A minibinder against a Sphingomonas DUF6265 protein

The binder covers a face of beta strands and neighbouring loops on a DUF6265 domain-containing protein from Sphingomonas sp., where aromatic side chains lie beside polar and charged ones. It has 74 residues and meets this surface through its second and third helices and the loop before helix 2. All structures and binding outcomes here are computed, not measured.

Target: MVPGLAMLAAGASSAPTMPGWMSGCWLEQKSANWTEECWTGPRAGQMMGSGRNGHGDQIQSWETMQIERGPDGGLVFYGSVKGGARVAFPMASSGPRDITFANPQHDYPQRIHYWRDGMGLKAEISQIDGSQRYGWTYQRQGAN

Starting binder: GWREAIREYREILEGYDLTRGEHMYAFGIIDNFEGFMERNAPRLSPEEQREAIRRFEREIEEAIEQVERRLRRQ

Each mutant carries replacements in the binder and is compared with the working design, the best so far.

We begin with Arg20Ser/Tyr25Lys, both in helix 2. Arg20 lies against target Gly51 and Glu63, and Tyr25 against target Tyr108, Gln132 and Tyr134. Binding drops sharply, per the model, and no reliable complex emerges. Losing either the long arginine or the aromatic ring could be responsible.

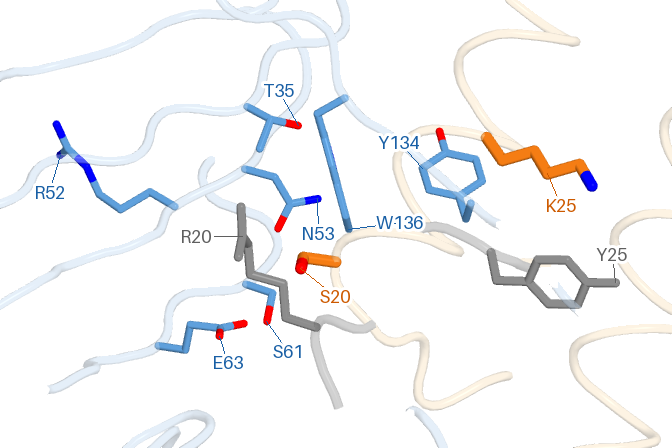
Arg20Ser/Tyr25Lys near target Glu63 and Tyr134, with old side chains gray, new ones orange and target residues blue. Only one of the repeated predictions is pictured each time, with dashes for its possible hydrogen bonds; the text counts only contacts that most of the models share.

In Leu18Phe/Arg70Trp, the loop leucine grazes target Lys82, and the helix 3 arginine rests on target Asp107. The thing to know is that this pair greatly weakens the predicted interaction. The binder's placement becomes uncertain, perhaps from added bulk or the loss of a positive charge beside an acid.

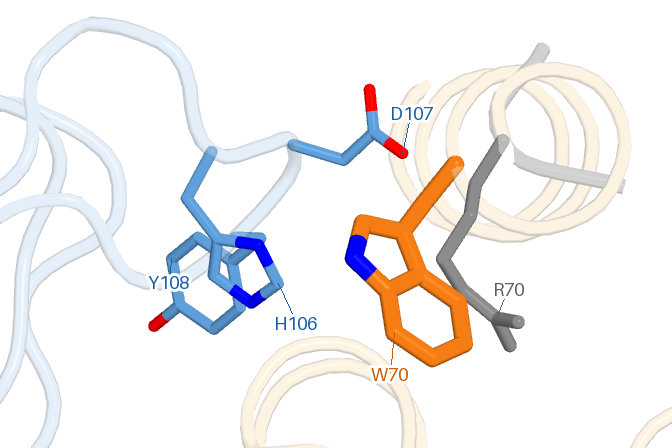
Arg70Trp, laid onto the earlier design's pose, near target Asp107 and Tyr108.

Gln66His alters a helix 3 residue that hydrogen-bonds to the backbone of target Asp107. My read of the prediction is a probable loss in affinity. No dependable pose comes out, and a flat polar ring may fit this spot poorly.

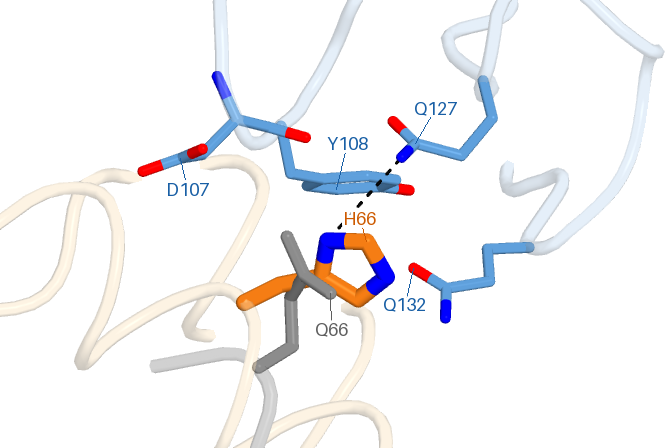
Gln66His near target Asp107, Tyr108 and Gln132.

Gly21Ala adds a methyl group in helix 2, where glycine only brushes target Tyr108 and Ile125. It leaves the binder's modelled hold much tighter. Alanine packs against target Tyr108 and Pro109, probably filling a small hydrophobic gap while also steadying the helix. This mutant becomes the working design.

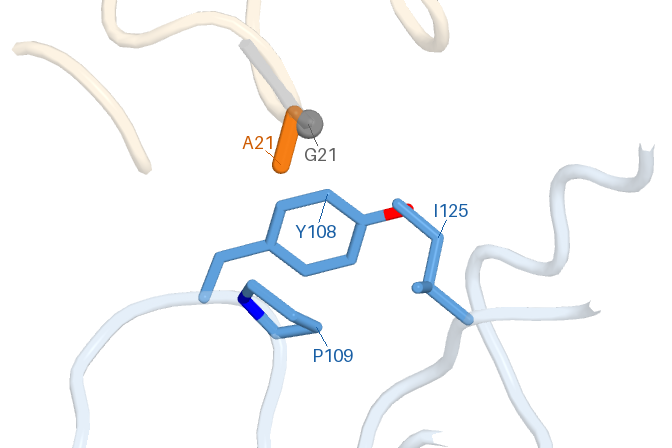
Gly21Ala near target Tyr108, Pro109 and Ile125.

Gly28Pro changes another helix 2 glycine, in slight contact with target Tyr134. When it is introduced, the predicted complex is far weaker, with no settled arrangement. Proline lacks the amide hydrogen needed within a helix, so it likely distorts this one.

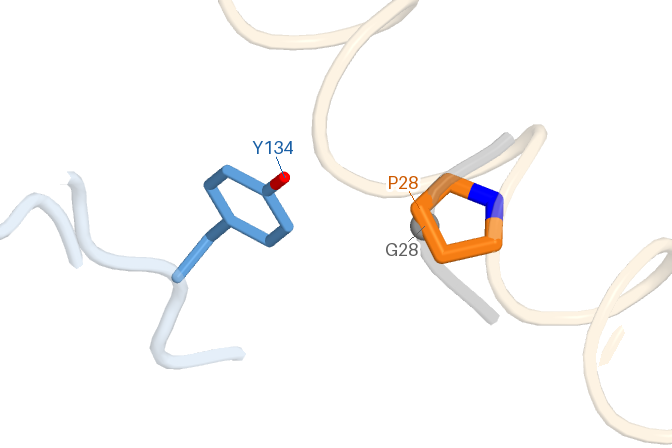
Gly28Pro beside target Tyr134.

Arg20Asn/Arg73Tyr replaces two arginines. Arg20 lies along target Gly51, Ser61 and Trp62 and pairs with Glu63, while Arg73, in helix 3, pairs with target Asp107. The computed verdict on binding is strongly unfavorable. The model cannot place the binder with confidence, plausibly because neither replacement can form a salt bridge.

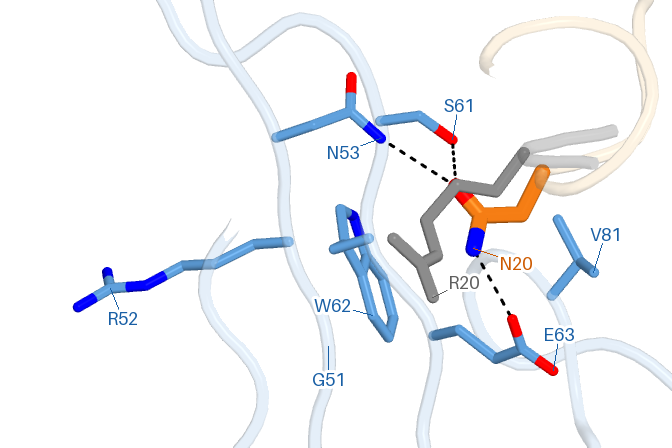
Arg20Asn near target Ser61, Trp62 and Glu63.

Next is Tyr25Trp/Arg70Asn. Tyr25 sits against target Tyr108, Gln132, Arg133 and Tyr134, and Arg70 against target Asp107. Modelled binding falls steeply, and the pose is unresolved. The larger ring may not fit, or asparagine may be a poor partner for the acid.

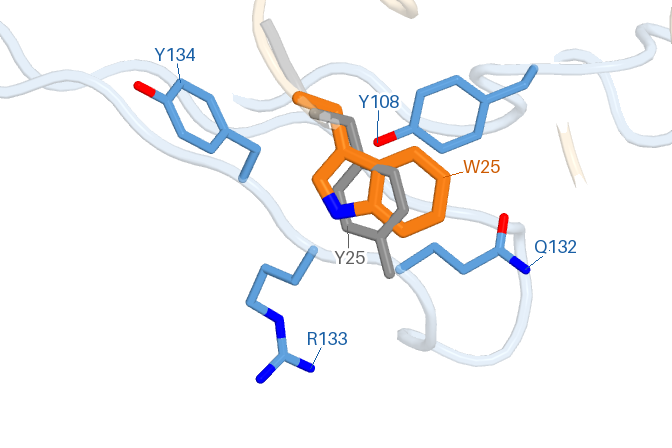
Tyr25Trp near target Tyr108, Gln132, Arg133 and Tyr134.

Arg20Tyr/Met24Val replaces the arginine paired with target Glu63 and a helix 2 methionine lying on target Asn53, Tyr134 and Trp136. This greatly weakens the predicted interaction. Tyr20 still meets target Ser61, Trp62 and Glu63 but forms no salt bridge, and Val24 reaches only Trp136. Lost charge and reduced packing may both contribute.

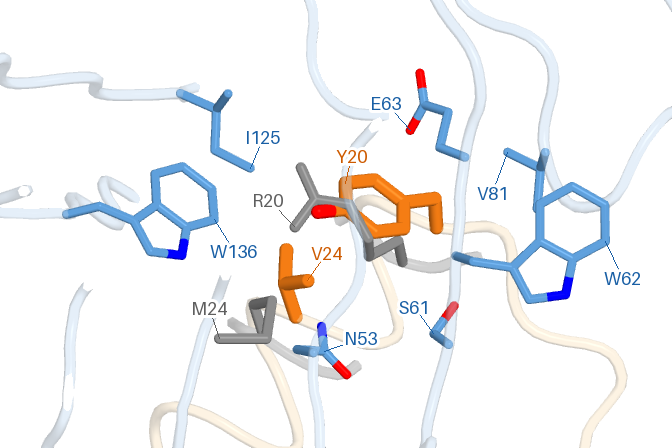
Arg20Tyr/Met24Val near target Trp62, Glu63 and Trp136.

In Asp31Arg/Glu62Asp, Asp31 of helix 2 skims target Asn33, and Glu62 of helix 3 skims target Gln132. I read the prediction as probably no real difference in affinity. Arg31 gains a hydrogen bond to target Tyr134, while Asp62 stays in marginal contact. Both positions seem peripheral, and the working design is unchanged.

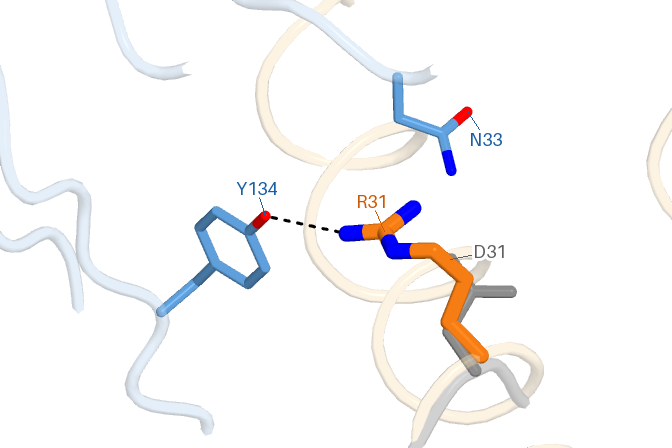
Asp31Arg near target Asn33 and Tyr134.

Met24Ile/Gly35Glu changes the methionine on target Asn53, Tyr134 and Trp136, and a helix 2 glycine with no consistent target contact. The predicted hold is tighter. Ile24 keeps both aromatic contacts, and Glu35 just reaches target Lys30. Binder Arg20 gains a salt bridge to target Glu37 and hydrogen bonds to Asn53 and the Glu36 backbone, although it packs less on Ser61, and binder Tyr25 leaves target Arg133. The helix may be seated better, but neither replacement can take sole credit. Both enter the working design.

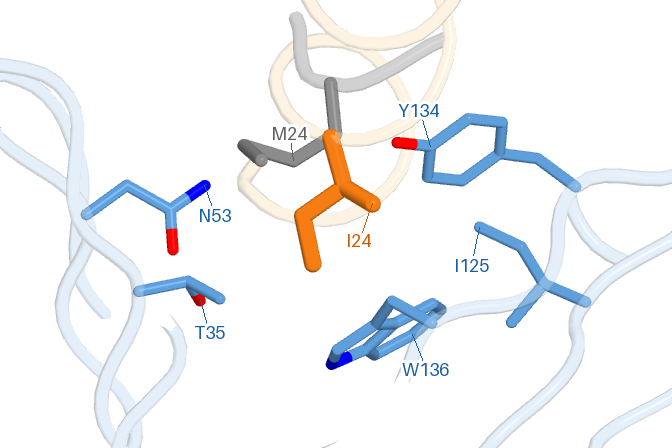
Met24Ile near target Asn53, Tyr134 and Trp136.

Consider Arg20Asn/Glu62Gln. Arg20 now pairs with target Glu37 and hydrogen-bonds to Glu36, Asn53, Ser61 and Tyr138, whereas Glu62 hardly meets target Gln132. With these replacements the modelled complex is much weaker and its geometry uncertain. The likelier cause is asparagine, which is too short to span that polar network.

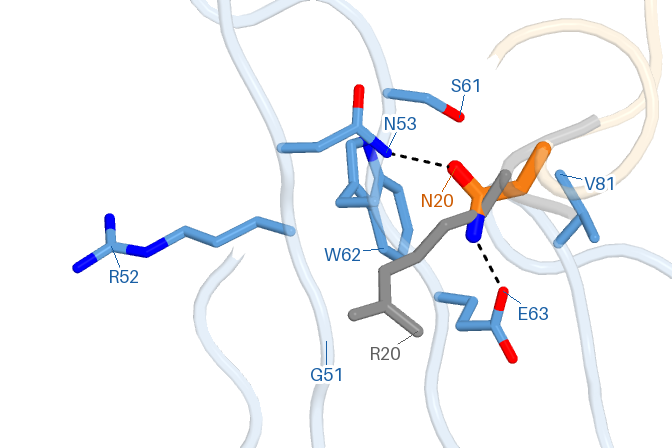
Arg20Asn near target Asn53, Ser61 and Glu63.

In Leu18Val/Glu22Phe, the leucine's backbone hydrogen-bonds to target Lys82, and the helix 2 glutamate grazes target Tyr108. The computed call is very unfavorable, with no trustworthy pose. The old contacts explain little, since valine has the same backbone groups and Glu22 contributes little contact.

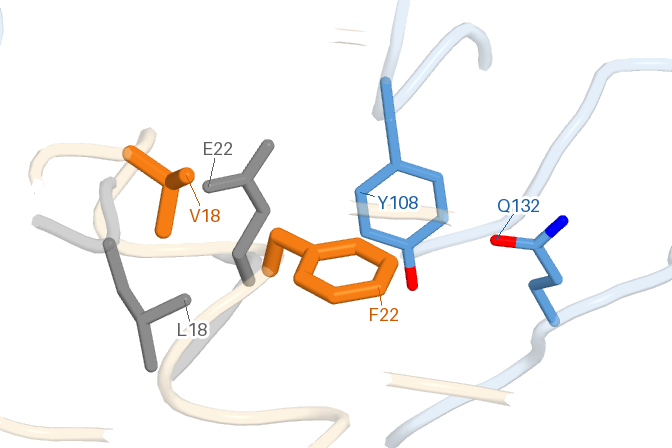
Leu18Val/Glu22Phe near target Tyr108 and Gln132.

Glu22Met/His23Leu changes that same glutamate and its neighbour, a histidine that hydrogen-bonds to target Asn53 and Gln60 and rests on Ser61. Binding drops heavily in the model, which finds no convincing complex. Leucine cannot make those side-chain hydrogen bonds, a possible cause.

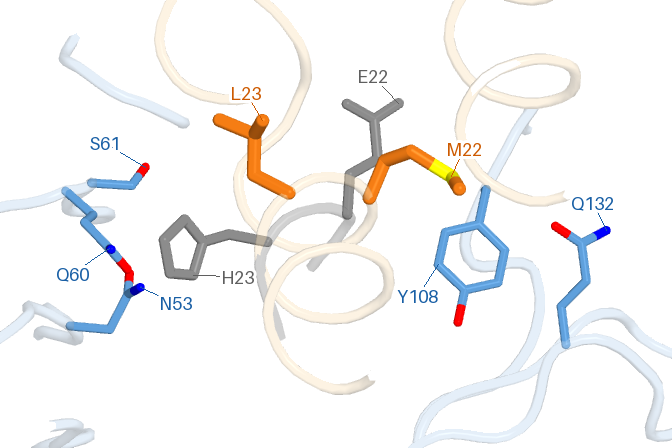
Glu22Met/His23Leu near target Asn53, Gln60 and Tyr108.

His23Phe/Arg70Lys replaces this hydrogen-bonding histidine and the arginine on target Asp107. The predicted interaction weakens greatly. Phe23 packs on the same target residues without hydrogen bonds, and Lys70 still touches Asp107. Elsewhere, binder Asp31 settles on target Asn33 and binder Gln66 leaves target Tyr108. Position 23 probably needs polarity as well as a ring, though the lysine may share the blame.

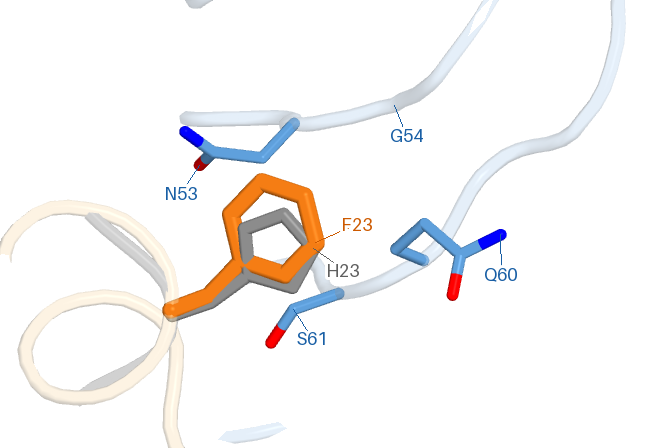
His23Phe near target Asn53, Gln60 and Ser61.

Gly28Tyr/Arg70Met alters the glycine close to target Tyr134 and the arginine against target Asp107. The prediction points to a probable large loss in affinity, and the docking is unclear. Tyrosine may crowd the space at position 28, while methionine removes a charge at 70.

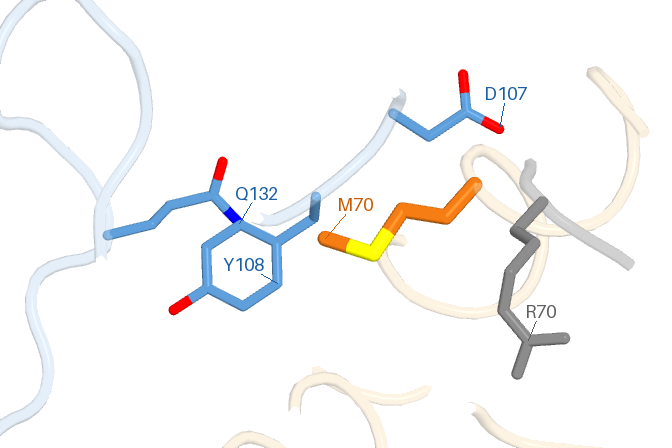
Arg70Met near target Asp107, Tyr108 and Gln132.

Ala21Gly/Ile24Phe changes the alanine on target Tyr108 and Pro109 and the isoleucine on target Tyr134 and Trp136. The modelled hold is looser. Phe24 keeps the aromatic contacts and adds target Asn53, but Gly21 only brushes target Tyr108 and Ile125. Binder residues 17 to 19 lose their contacts with target Val81 and Lys82, although binder Arg20 now reaches Val81. Given the earlier single replacement at 21, the missing methyl is a likely contributor.

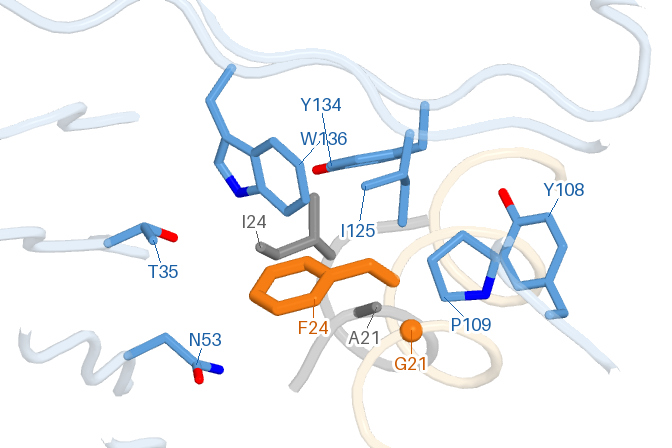
Ala21Gly/Ile24Phe near target Tyr108, Pro109, Tyr134 and Trp136.

In Asn32Asp/Gln66Val, the helix 2 asparagine hydrogen-bonds to target Lys30, while the glutamine now rests on target Tyr108 and hydrogen-bonds to Gln127 and Gln132. With both introduced, the predicted complex is tighter. Asp32 forms a salt bridge with Lys30 and both packs against and hydrogen-bonds to target Tyr134. Val66 packs on target Tyr108 and Gln132. Backbone hydrogen bonds appear from binder Gly28 to target Tyr134 and from binder Glu62 to target Gln132, while binder Arg20 and His23 give up some contacts. Charge pairing and compact packing could each help, and both replacements join the working design.

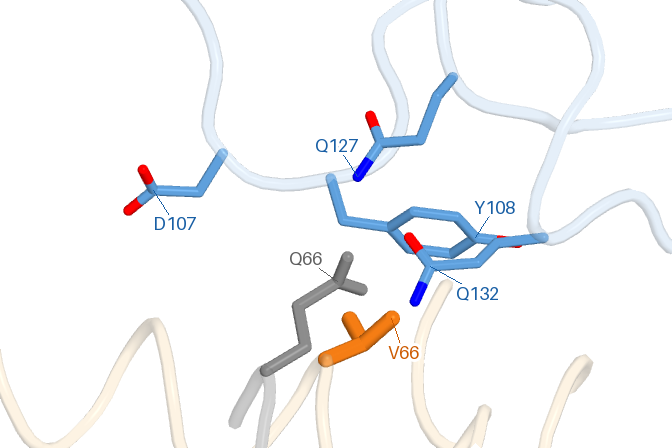
Gln66Val near target Tyr108, Gln127 and Gln132.

Arg20Val/Ile24Met replaces the arginine paired with target Glu37 and the isoleucine on target Thr35, Tyr134 and Trp136. The computed effect on binding is unfavorable. Val20 packs on target Asn53, Ser61, Trp62 and Glu63 without the arginine's polar bonds, and Met24 trades Tyr134 for target Glu28. Packing alone apparently does not make up for these losses.

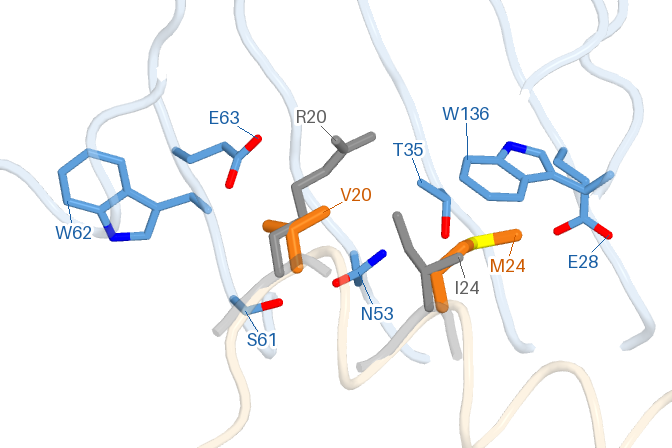
Arg20Val/Ile24Met near target Glu28, Trp62, Glu63 and Trp136.

Ile24Glu/Arg73Lys changes the isoleucine on target Thr35, Tyr134 and Trp136 and the arginine paired with target Asp107. Predicted binding plunges, and no pose is credible. Lysine preserves the positive charge, so the likelier problem is an acid forced against aromatic rings.

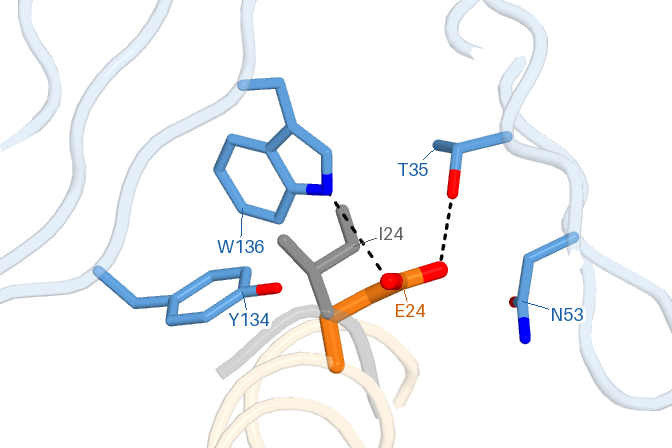
Ile24Glu near target Thr35, Tyr134 and Trp136.

The best design overall carries Gly21Ala/Met24Ile/Asn32Asp/Gly35Glu/Gln66Val. It is predicted to bind far better than the start, with a confidently modelled interface.

Final binder: GWREAIREYREILEGYDLTRAEHIYAFGIIDDFEEFMERNAPRLSPEEQREAIRRFEREIEEAIEVVERRLRRQ

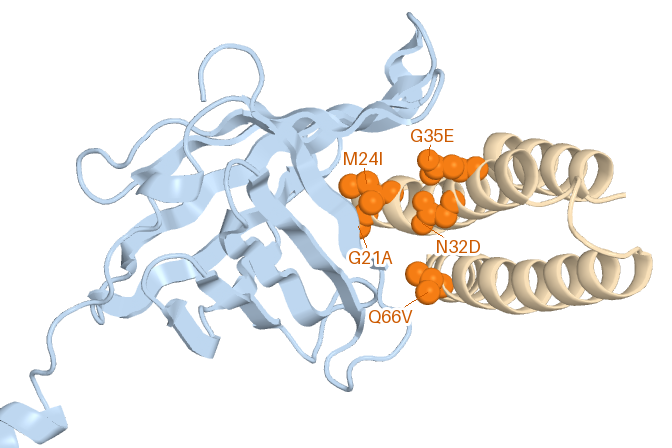
The final complex, with the target pale blue, the binder pale orange and side chains that differ from the start as orange spheres.

The predictions favor a binder whose helix 2 matches both the polar and the aromatic parts of this face. Position 20 is best served by arginine, reaching target Glu37, Asn53 and Tyr138, and position 23 by a polar ring bonded to target Gln60. Alanine at 21, against target Tyr108 and Pro109, is the one gain shown in isolation. Hydrophobic isoleucine at 24 covers target Tyr134 and Trp136, Tyr25 lies against target Tyr108 and Tyr134, and glycine at 28 allows a close approach to Tyr134.

Around this core, the models favor an acid at 32 facing target Lys30 and a compact valine at 66 on target Tyr108. They also retain binder Asp17 paired with target Lys82 and binder Arg73 with target Asp107. Binder positions 31 and 62 appear more tolerant. The predictions argue most directly against proline at 28 and histidine at 66. On the weaker evidence of paired replacements, they also discourage giving up the arginines at 20, 70 or 73, a nonpolar residue at 23, an acid at 24 and bulk at 28.